The binder covers a patch of strands, loops and a short helix on an immunity protein Imm33 domain-containing protein from Bacillales. It is a helical minibinder of 81 residues. All structures and outcomes here are computed, and none has been confirmed by experiment.

Target: MIKKVKQKFICRKYGADFLSTDNKARIGVAENVNQGLLPINGLRIPPDEGTSGWFIWAGEEWCEDENFFLSHHVQHLDEWSWSENINKYLGLAPGWRFLISGDYVDVWFDEKLINTTSRK

Starting binder: NNGAGVMTREEVERFFERRHEELLAEHERVEKELAAATDEEEREKLEDKLMNLRDRIDMLRVKHLEFQAGELSTAQVAAMQ

A model of the two together, with the target as the first chain:
């Protein structure tokens, strides 16, 4: 099954615009996702040069520590089993978030994410 | 009280502002190092560092906005450090 087909279906389901996530782009991934912690969280801010805009972490708390998020190329997500659970959401446009815990799924738009970039 | 895990709203705002300024300053320092670097392995490490700093700056801003919207409590921010 083609990855983009699943992603576009998810976008239709939630009423989101589709924005592809380039395999060569960078994605922020917290180390605790690989530890098997739940829930798995994702959010997308507007992409910038070389970034997908995506951040993925686990648990209910964020840590500001310099080692919490590590930047990876999107194509390397396939090395981790948890990526199977989230790949279909990675076509959601900036502003969208998801939370996954077992069979529980929540997907919503958060307009605050559109205003996060300070690059200008 | 004795400060362990307790922050006022004003202390939380100062935390976000200070950390944002610190991360921006570090990002600028690394940009200058990259501009001066000629070794390809060193340049790759500096570029990775910039992307990690970018990620930290972006997520700090997201969390600051969540706090201001009432979606993140002072206790939750105190626990993040």
């Amino acid at each position: 099954m083609i990855k983009k087909v699943k992603q576009k279906f998810i976008c239709r389901k939630y009423g989101a615009d589709f924005l592809s996530t380039d395999n060569k782009a960078r994605i922020g991934v917290a180390e605790n996702v690989n530890q098997g912690l739940l829930p798995i969280n994702g959010l997308r801010i507007p992409p910038d040069e070389g970034t997908s805009g995506w951040f993925i972490w686990a648990g209910e708390e964020w840590c500001e520590d310099e080692n919490f998020f590590l930047s990876h190329h999107v194509q390397h997500l396939d090395e981790w089993s948890w990526s199977e659970n989230i790949n279909k959401y990675l076509g959601l446009a900036p502003g969208w978030r998801f939370l996954i815990s077992g069979d529980y799924v929540d997907v919503w738009f958060d307009e605050k994410l559109i205003n996060t970039t300070s690059r200008k | 009280n004795n400060g362990a895990g307790v922050m006022t709203r004003e202390e939380v705002e100062r935390f976000f502002e200070r950390r944002h300024e610190e991360l921006l300053a570090e990002h600028e320092r690394v940009e200058k190092e990259l501009a001066a670097a000629t070794d390809e392995e060193e340049r790759e490490k500096l570029e990775d560092k910039l992307m990690n700093l970018r990620d930290r700056i972006d997520m700090l801003r997201v969390k600051h906005l969540e706090f201001q919207a009432g979606e993140l409590s002072t206790a939750q921010v105190a626990a993040m450090q």

Mutations and numbered positions refer to the binder, whose second helix supplies most contacts. Each variant is compared with the parent sequence, the best design so far.

## Variant 1

Q: Is it correct that E66D+E71R+A79I is predicted to outperform the parent sequence?

A: Incorrect; it does far worse, with no reliable placement. Binder Glu66 and Glu71 formed salt bridges with target Arg97 and Lys112. Shortening one and reversing the other's charge plausibly breaks both, though neither mutation is tested alone.

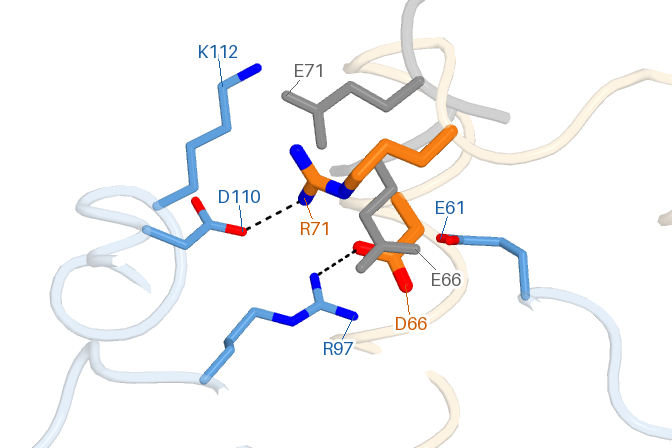
E66D and E71R near target Arg97, Asp110 and Lys112, with old side chains gray, new ones orange and target residues blue. Each close-up shows one of several predicted models, with close polar atoms joined by dashes; the discussion ignores those that don't recur across predictions.

## Variant 2

Q: Does R54A+L65T+A79R strengthen the binder's predicted hold?

A: No, it weakens. Binder Arg79 gains a salt bridge with target Glu61, and Thr65 keeps leucine's contact with target Lys112. However, position 54 no longer grazes target Asp48, and binder Arg61 leaves target Thr116. A new salt bridge does not guarantee a net gain.

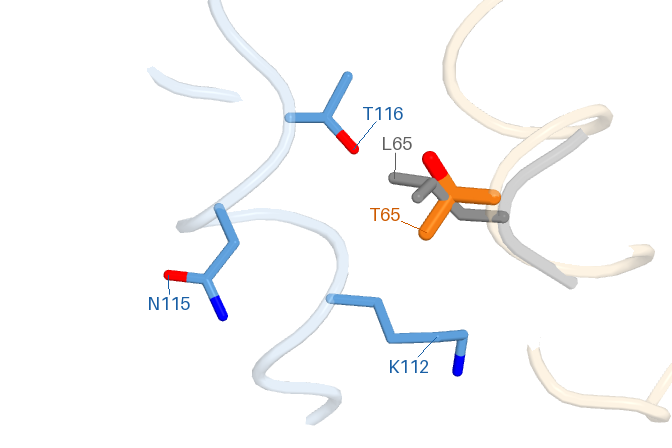
L65T beside target Lys112, Asn115 and Thr116.

## Variant 3

Q: Is predicted binding worse or better with F16W+R54S+K63Y?

A: Much worse, most likely, and the binder's position becomes uncertain. Binder Lys63 lay against target Trp62, where a tyrosine ring may fit poorly. Position 16 had no steady contact and position 54 very little, but any of the three could contribute.

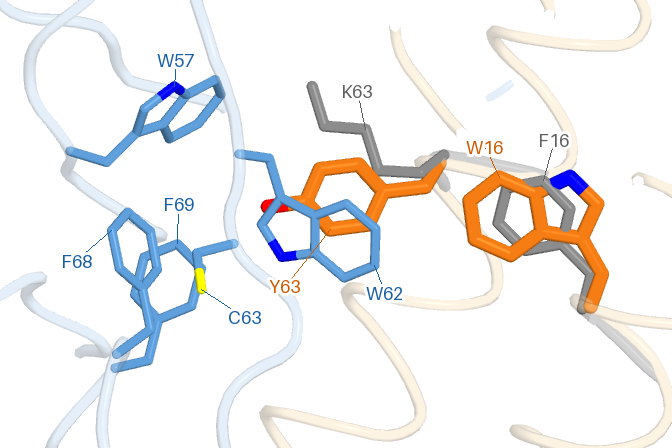
K63Y and F16W laid onto the earlier pose, with target Trp57, Trp62 and Phe69.

## Variant 4

Q: Is R54E+E66T+E71D expected to outperform the parent sequence?

A: No, it falls far short. Binder Thr66 cannot form the salt bridge with target Arg97, and the shorter Asp71 only brushes target Lys112. Position 54 loses contact, and binder Asp48 loses its bridge to target Arg26. Together these losses probably explain the drop.

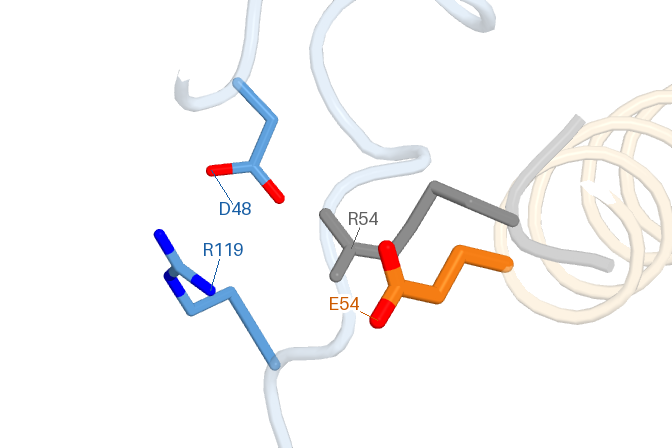
R54E near target Asp48 and Arg119.

## Variant 5

Q: Does E17D strengthen the modelled hold on the target?

A: No, it stays roughly where it was. Neither acid at this first-helix position makes steady contact with the target.

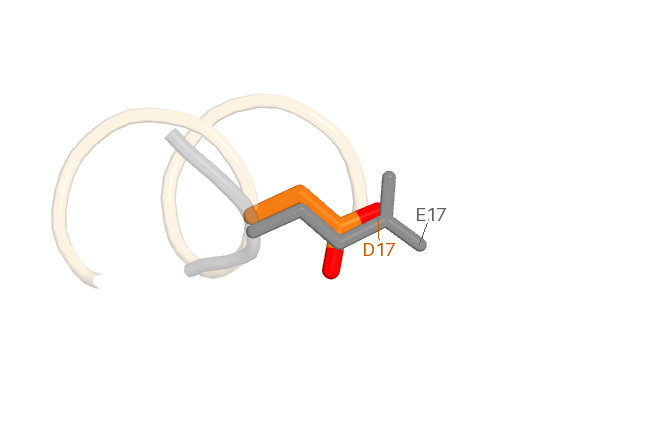
E17D, with no target residue close enough to draw.

## Variant 6

Q: Does K63V make predicted binding worse or better?

A: Much worse, most likely. This mutation alone leaves no trustworthy pose. Lysine's long chain rested against target Trp62 and presumably mattered despite the like charge of target Arg97 nearby. Valine is shorter and less suited to a helix.

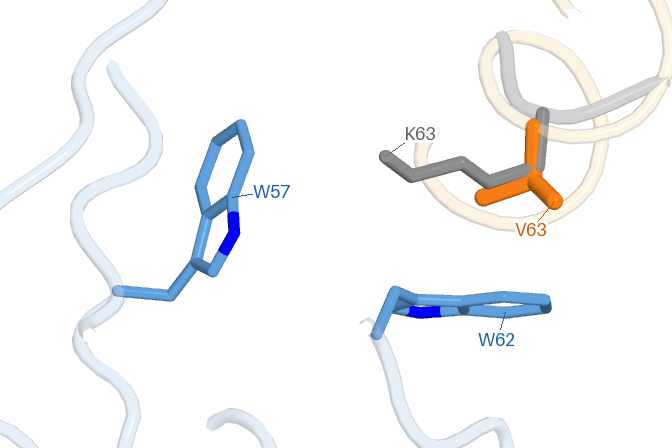
K63V laid onto the earlier pose, beside target Trp57 and Trp62.

## Variant 7

Q: Is it correct that M59K outperforms the parent sequence in the prediction?

A: Incorrect; it badly underperforms and cannot be placed reliably. Binder Met59 nestled among target Leu43, Phe55, Trp57, Trp62 and Phe69. Burying a charge in that hydrophobic pocket is probably costly.

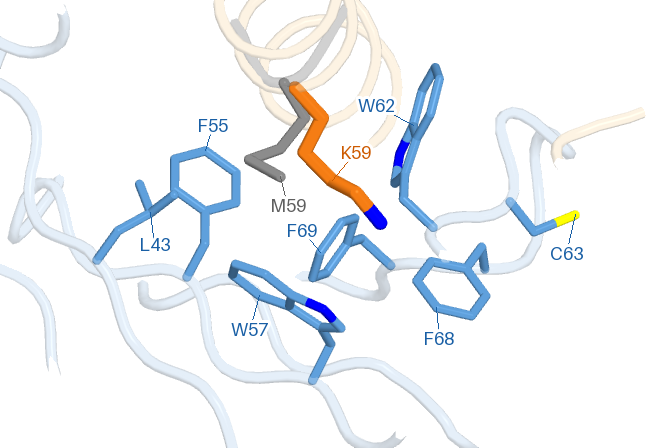
M59K laid onto the earlier pose, among target Leu43, Phe55, Trp57, Trp62 and Phe69.

## Variant 8

Q: Does R54L tighten predicted binding?

A: No, it loosens. Arginine grazed target Asp48, whereas leucine skims target Ser118 and Arg119. Binder Leu24 gains contact with target Lys120, yet the result suggests that positive charge near the target aspartate is worth more.

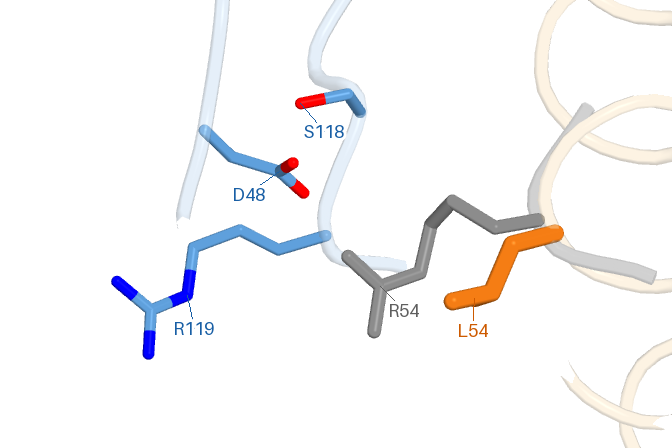
R54L near target Asp48, Ser118 and Arg119.

## Variant 9

Q: Should R19Y+L60P+L65H bind worse or better, by the prediction?

A: Far worse, with no dependable pose. Proline probably disrupts the second helix where binder Leu60 met target Trp62. The variant also replaces binder Arg19, which paired with target Glu64, and Leu65, which touched target Lys112, so the cause is not isolated.

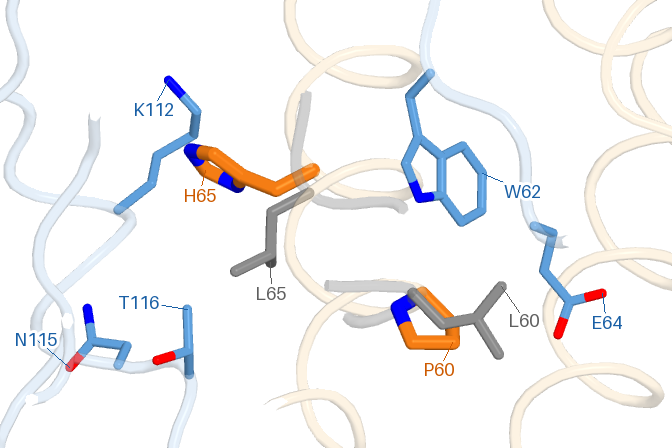
L65H and L60P laid onto the earlier pose, near target Trp62, Glu64 and Lys112.

## Variant 10

Q: Is V62I predicted to outperform the parent sequence?

A: No, it is on par. Isoleucine keeps valine's contact with target Leu113 and trades Thr116 for Leu43 and Ile45. Binder Met59 meanwhile loses target Leu43, so the packing seems merely redistributed.

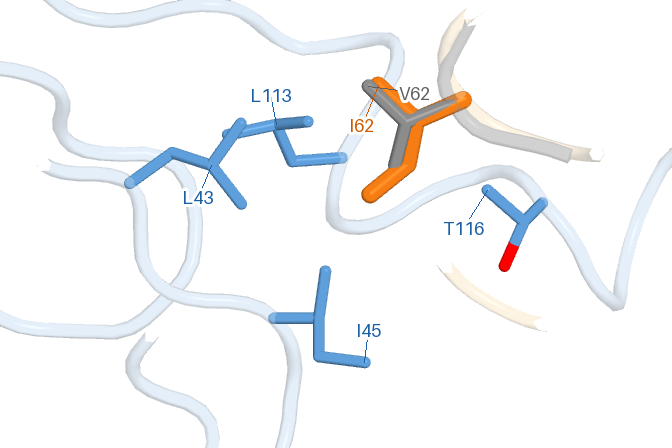
V62I among target Leu43, Ile45, Leu113 and Thr116.

## Variant 11

Q: Does R19N+M59F+A79Q strengthen the computed hold?

A: No, it hardly changes. Binder Phe59 keeps methionine's aromatic partners but loses target Leu43. Binder Asn19 gives up the salt bridge with target Glu64, binder Arg56 loses its bridge to target Glu66, and position 79 still only grazes target Glu61. Gains and losses could be cancelling.

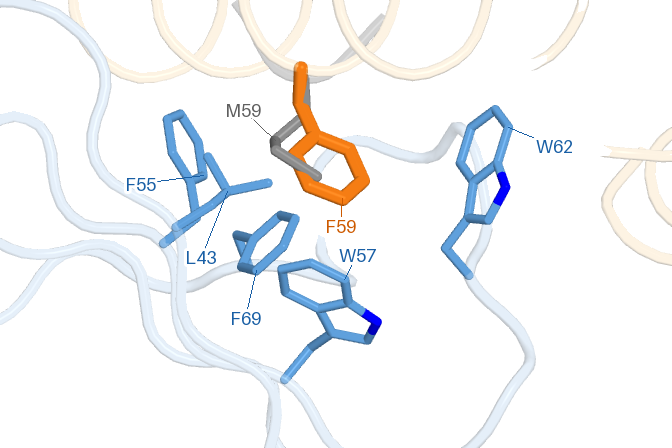
M59F among target Leu43, Phe55, Trp57, Trp62 and Phe69.

## Variant 12

Q: Is predicted binding worse or better with D55R?

A: Most likely neither. Arginine adds target Phe69 to aspartate's contact with Phe55, and the pose shifts. Binder Glu47 gains a salt bridge with target Arg26, but binder Arg56 loses one with target Glu64, and positions 58 and 59 leave target Phe55.

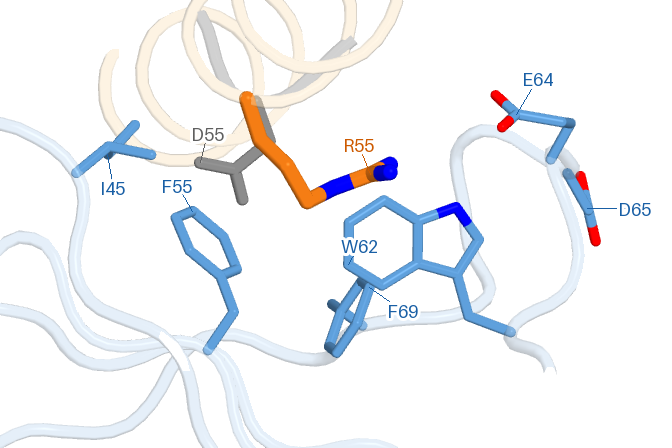
D55R near target Phe55 and Phe69, with the old binder laid onto the new pose.

## Variant 13

Q: Is it correct that M59F is expected to outperform the parent sequence?

A: Correct, and it becomes the parent sequence. Phenylalanine gives up target Leu43 but sits among Phe55, Trp57, Trp62 and Phe69, where ring-to-ring packing plausibly helps. The gain comes although binder Arg56 loses a salt bridge with target Glu66. In variant 11, R19N, A79Q or both apparently masked the benefit.

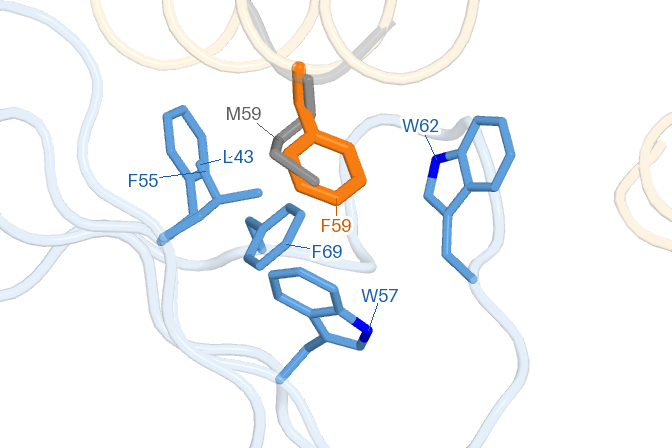
M59F beside target Phe55, Trp57, Trp62 and Phe69.

## Variant 14

Q: Does R54K+R56K+A79R strengthen predicted binding?

A: Yes, and all three are carried forward. Binder Lys54 keeps the salt bridge that arginine makes with target Asp48 in the parent sequence and adds contact with Thr51. Binder Lys56 loses the bridge to target Glu64, while Arg79 gains one to target Glu61. Positive charges seem to suit these acidic loops, though no single mutation can take the credit.

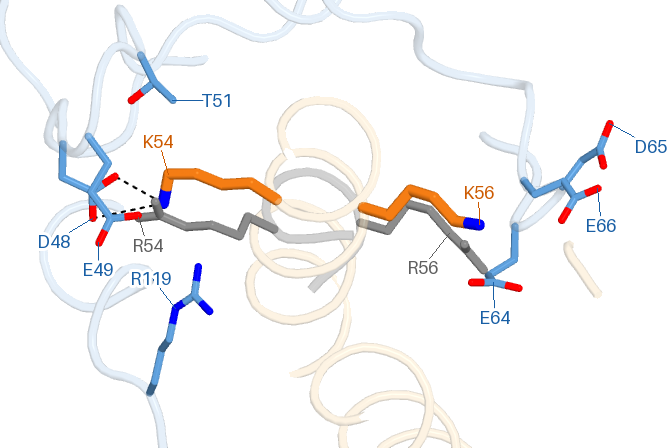
R54K and R56K near target Asp48, Thr51, Glu64 and Glu66.

## Variant 15

Q: Does H20K+F59D+K63R leave modelled binding worse or better?

A: Much worse, most likely; no convincing pose emerges. Aspartate puts a charge into the aromatic pocket, echoing M59K. K63R also alters the side chain against target Trp62 and may share the blame, while position 20 had no steady contact.

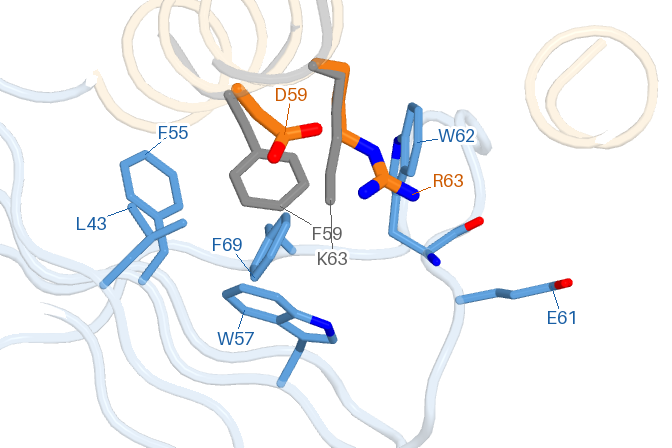
F59D and K63R laid onto the earlier pose, near target Phe55, Trp57, Trp62 and Phe69.

## Variant 16

Q: Is L65V predicted to beat the parent sequence?

A: No, they are about level. Valine touches target Lys112 and Thr116 just as leucine does, so a smaller hydrophobic side chain appears sufficient.

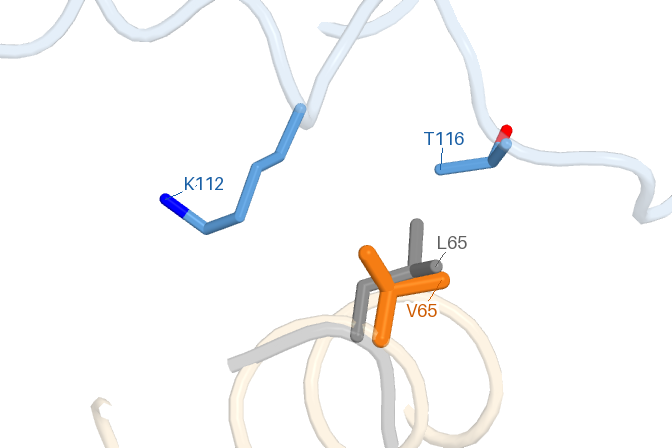
L65V beside target Lys112 and Thr116.

## Variant 17

Q: Does E47D+D55I+F59M strengthen the expected hold?

A: Yes, and this becomes the parent sequence. Position 47, previously without steady contact, forms a salt bridge with target Arg26. Binder Ile55 extends from target Phe55 to Phe69 and Ser71, while the restored Met59 touches only Phe55 and Phe69. Binder Arg19 switches from target Glu64 to Glu66. Since phenylalanine beat methionine earlier, the gain may come from the other two mutations, but neither is isolated.

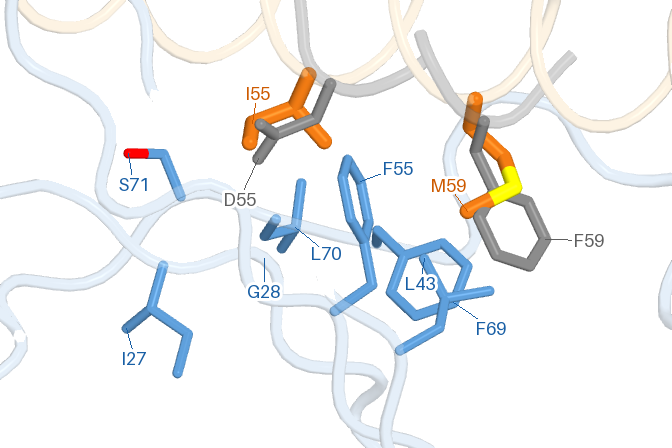
D55I and F59M near target Phe55, Phe69 and Ser71.

## Variant 18

Q: Is predicted binding worse or better with M51G?

A: Better, most likely, and the mutation is kept. Methionine lay against target Arg26, whereas glycine only brushes it and Ser71. Binder Asp47 gains a backbone hydrogen bond to target Arg26. Removing bulk may allow a closer fit, despite glycine's usual cost in a helix.

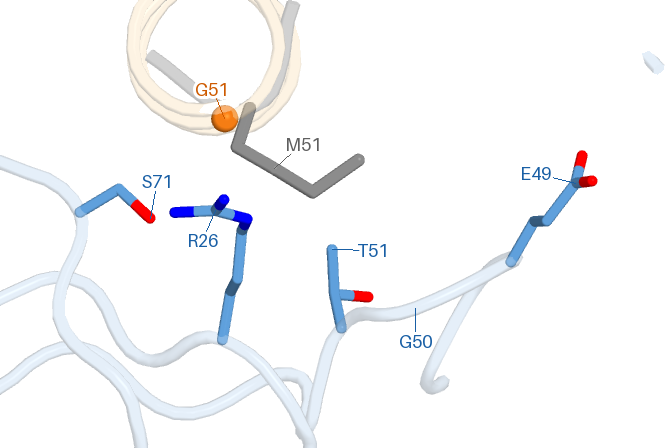
M51G beside target Arg26 and Ser71.

## Variant 19

Q: Is it correct that R61Q is predicted to outperform the parent sequence?

A: Incorrect; performance is on par, so arginine stays. Glutamine loses the hydrogen bond to the backbone of target Asn115 and the contact with Thr116, which suggests these contribute little.

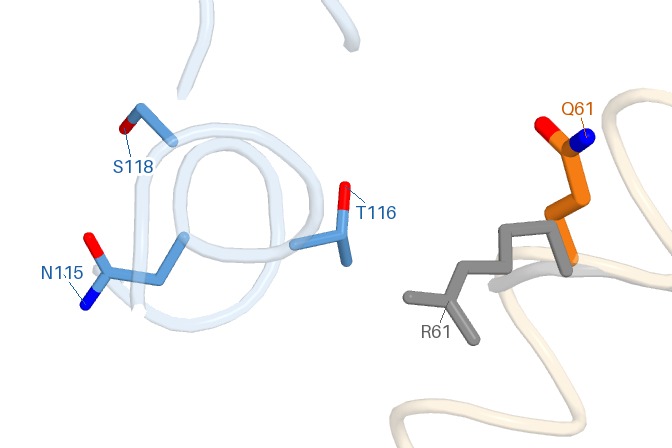
R61Q near target Asn115, Thr116 and Ser118.

## What the predictions favor

The best design is variant 18, carrying E47D+M51G+R54K+D55I+R56K+A79R relative to the start. It has a confidently modelled interface and is predicted to bind far better than the starting binder.

Final binder: NNGAGVMTREEVERFFERRHEELLAEHERVEKELAAATDEEEREKLDDKLGNLKIKIDMLRVKHLEFQAGELSTAQVARMQ

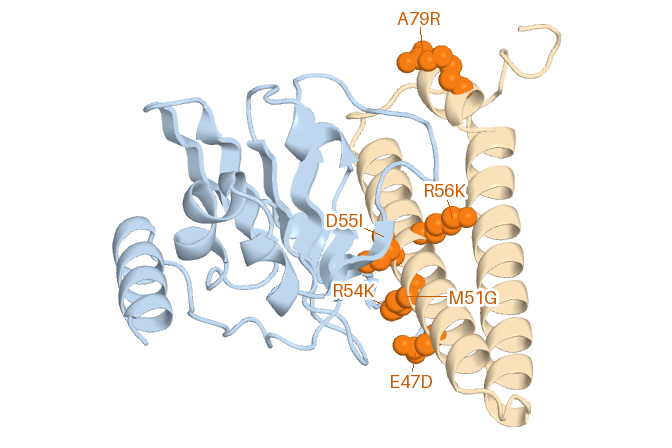
The final complex, with the target pale blue, the binder pale orange and side chains that differ from the start as orange spheres.

At the center, the predictions favor methionine or phenylalanine at position 59 against target Phe55 and Phe69, with Lys63 against target Trp62. Isoleucine at 55 extends this packing in the best design. Position 62 accepts valine or isoleucine, and 65 leucine or valine.

Around that core, they favor complementary charges: acids at 47 and 48 for target Arg26, with glycine at 51; a positive residue at 54 for target Asp48; positive residues at 19 and 56 for target Glu66; and glutamates at 66 and 71 for target Arg97 and Lys112. Much of this evidence comes from combined mutations.

They argue against a charge at 59, valine at 63 and leucine at 54. Less directly, they warn against other replacements for Lys63, proline in the second helix, and shortening or reversing the acids at 66 and 71.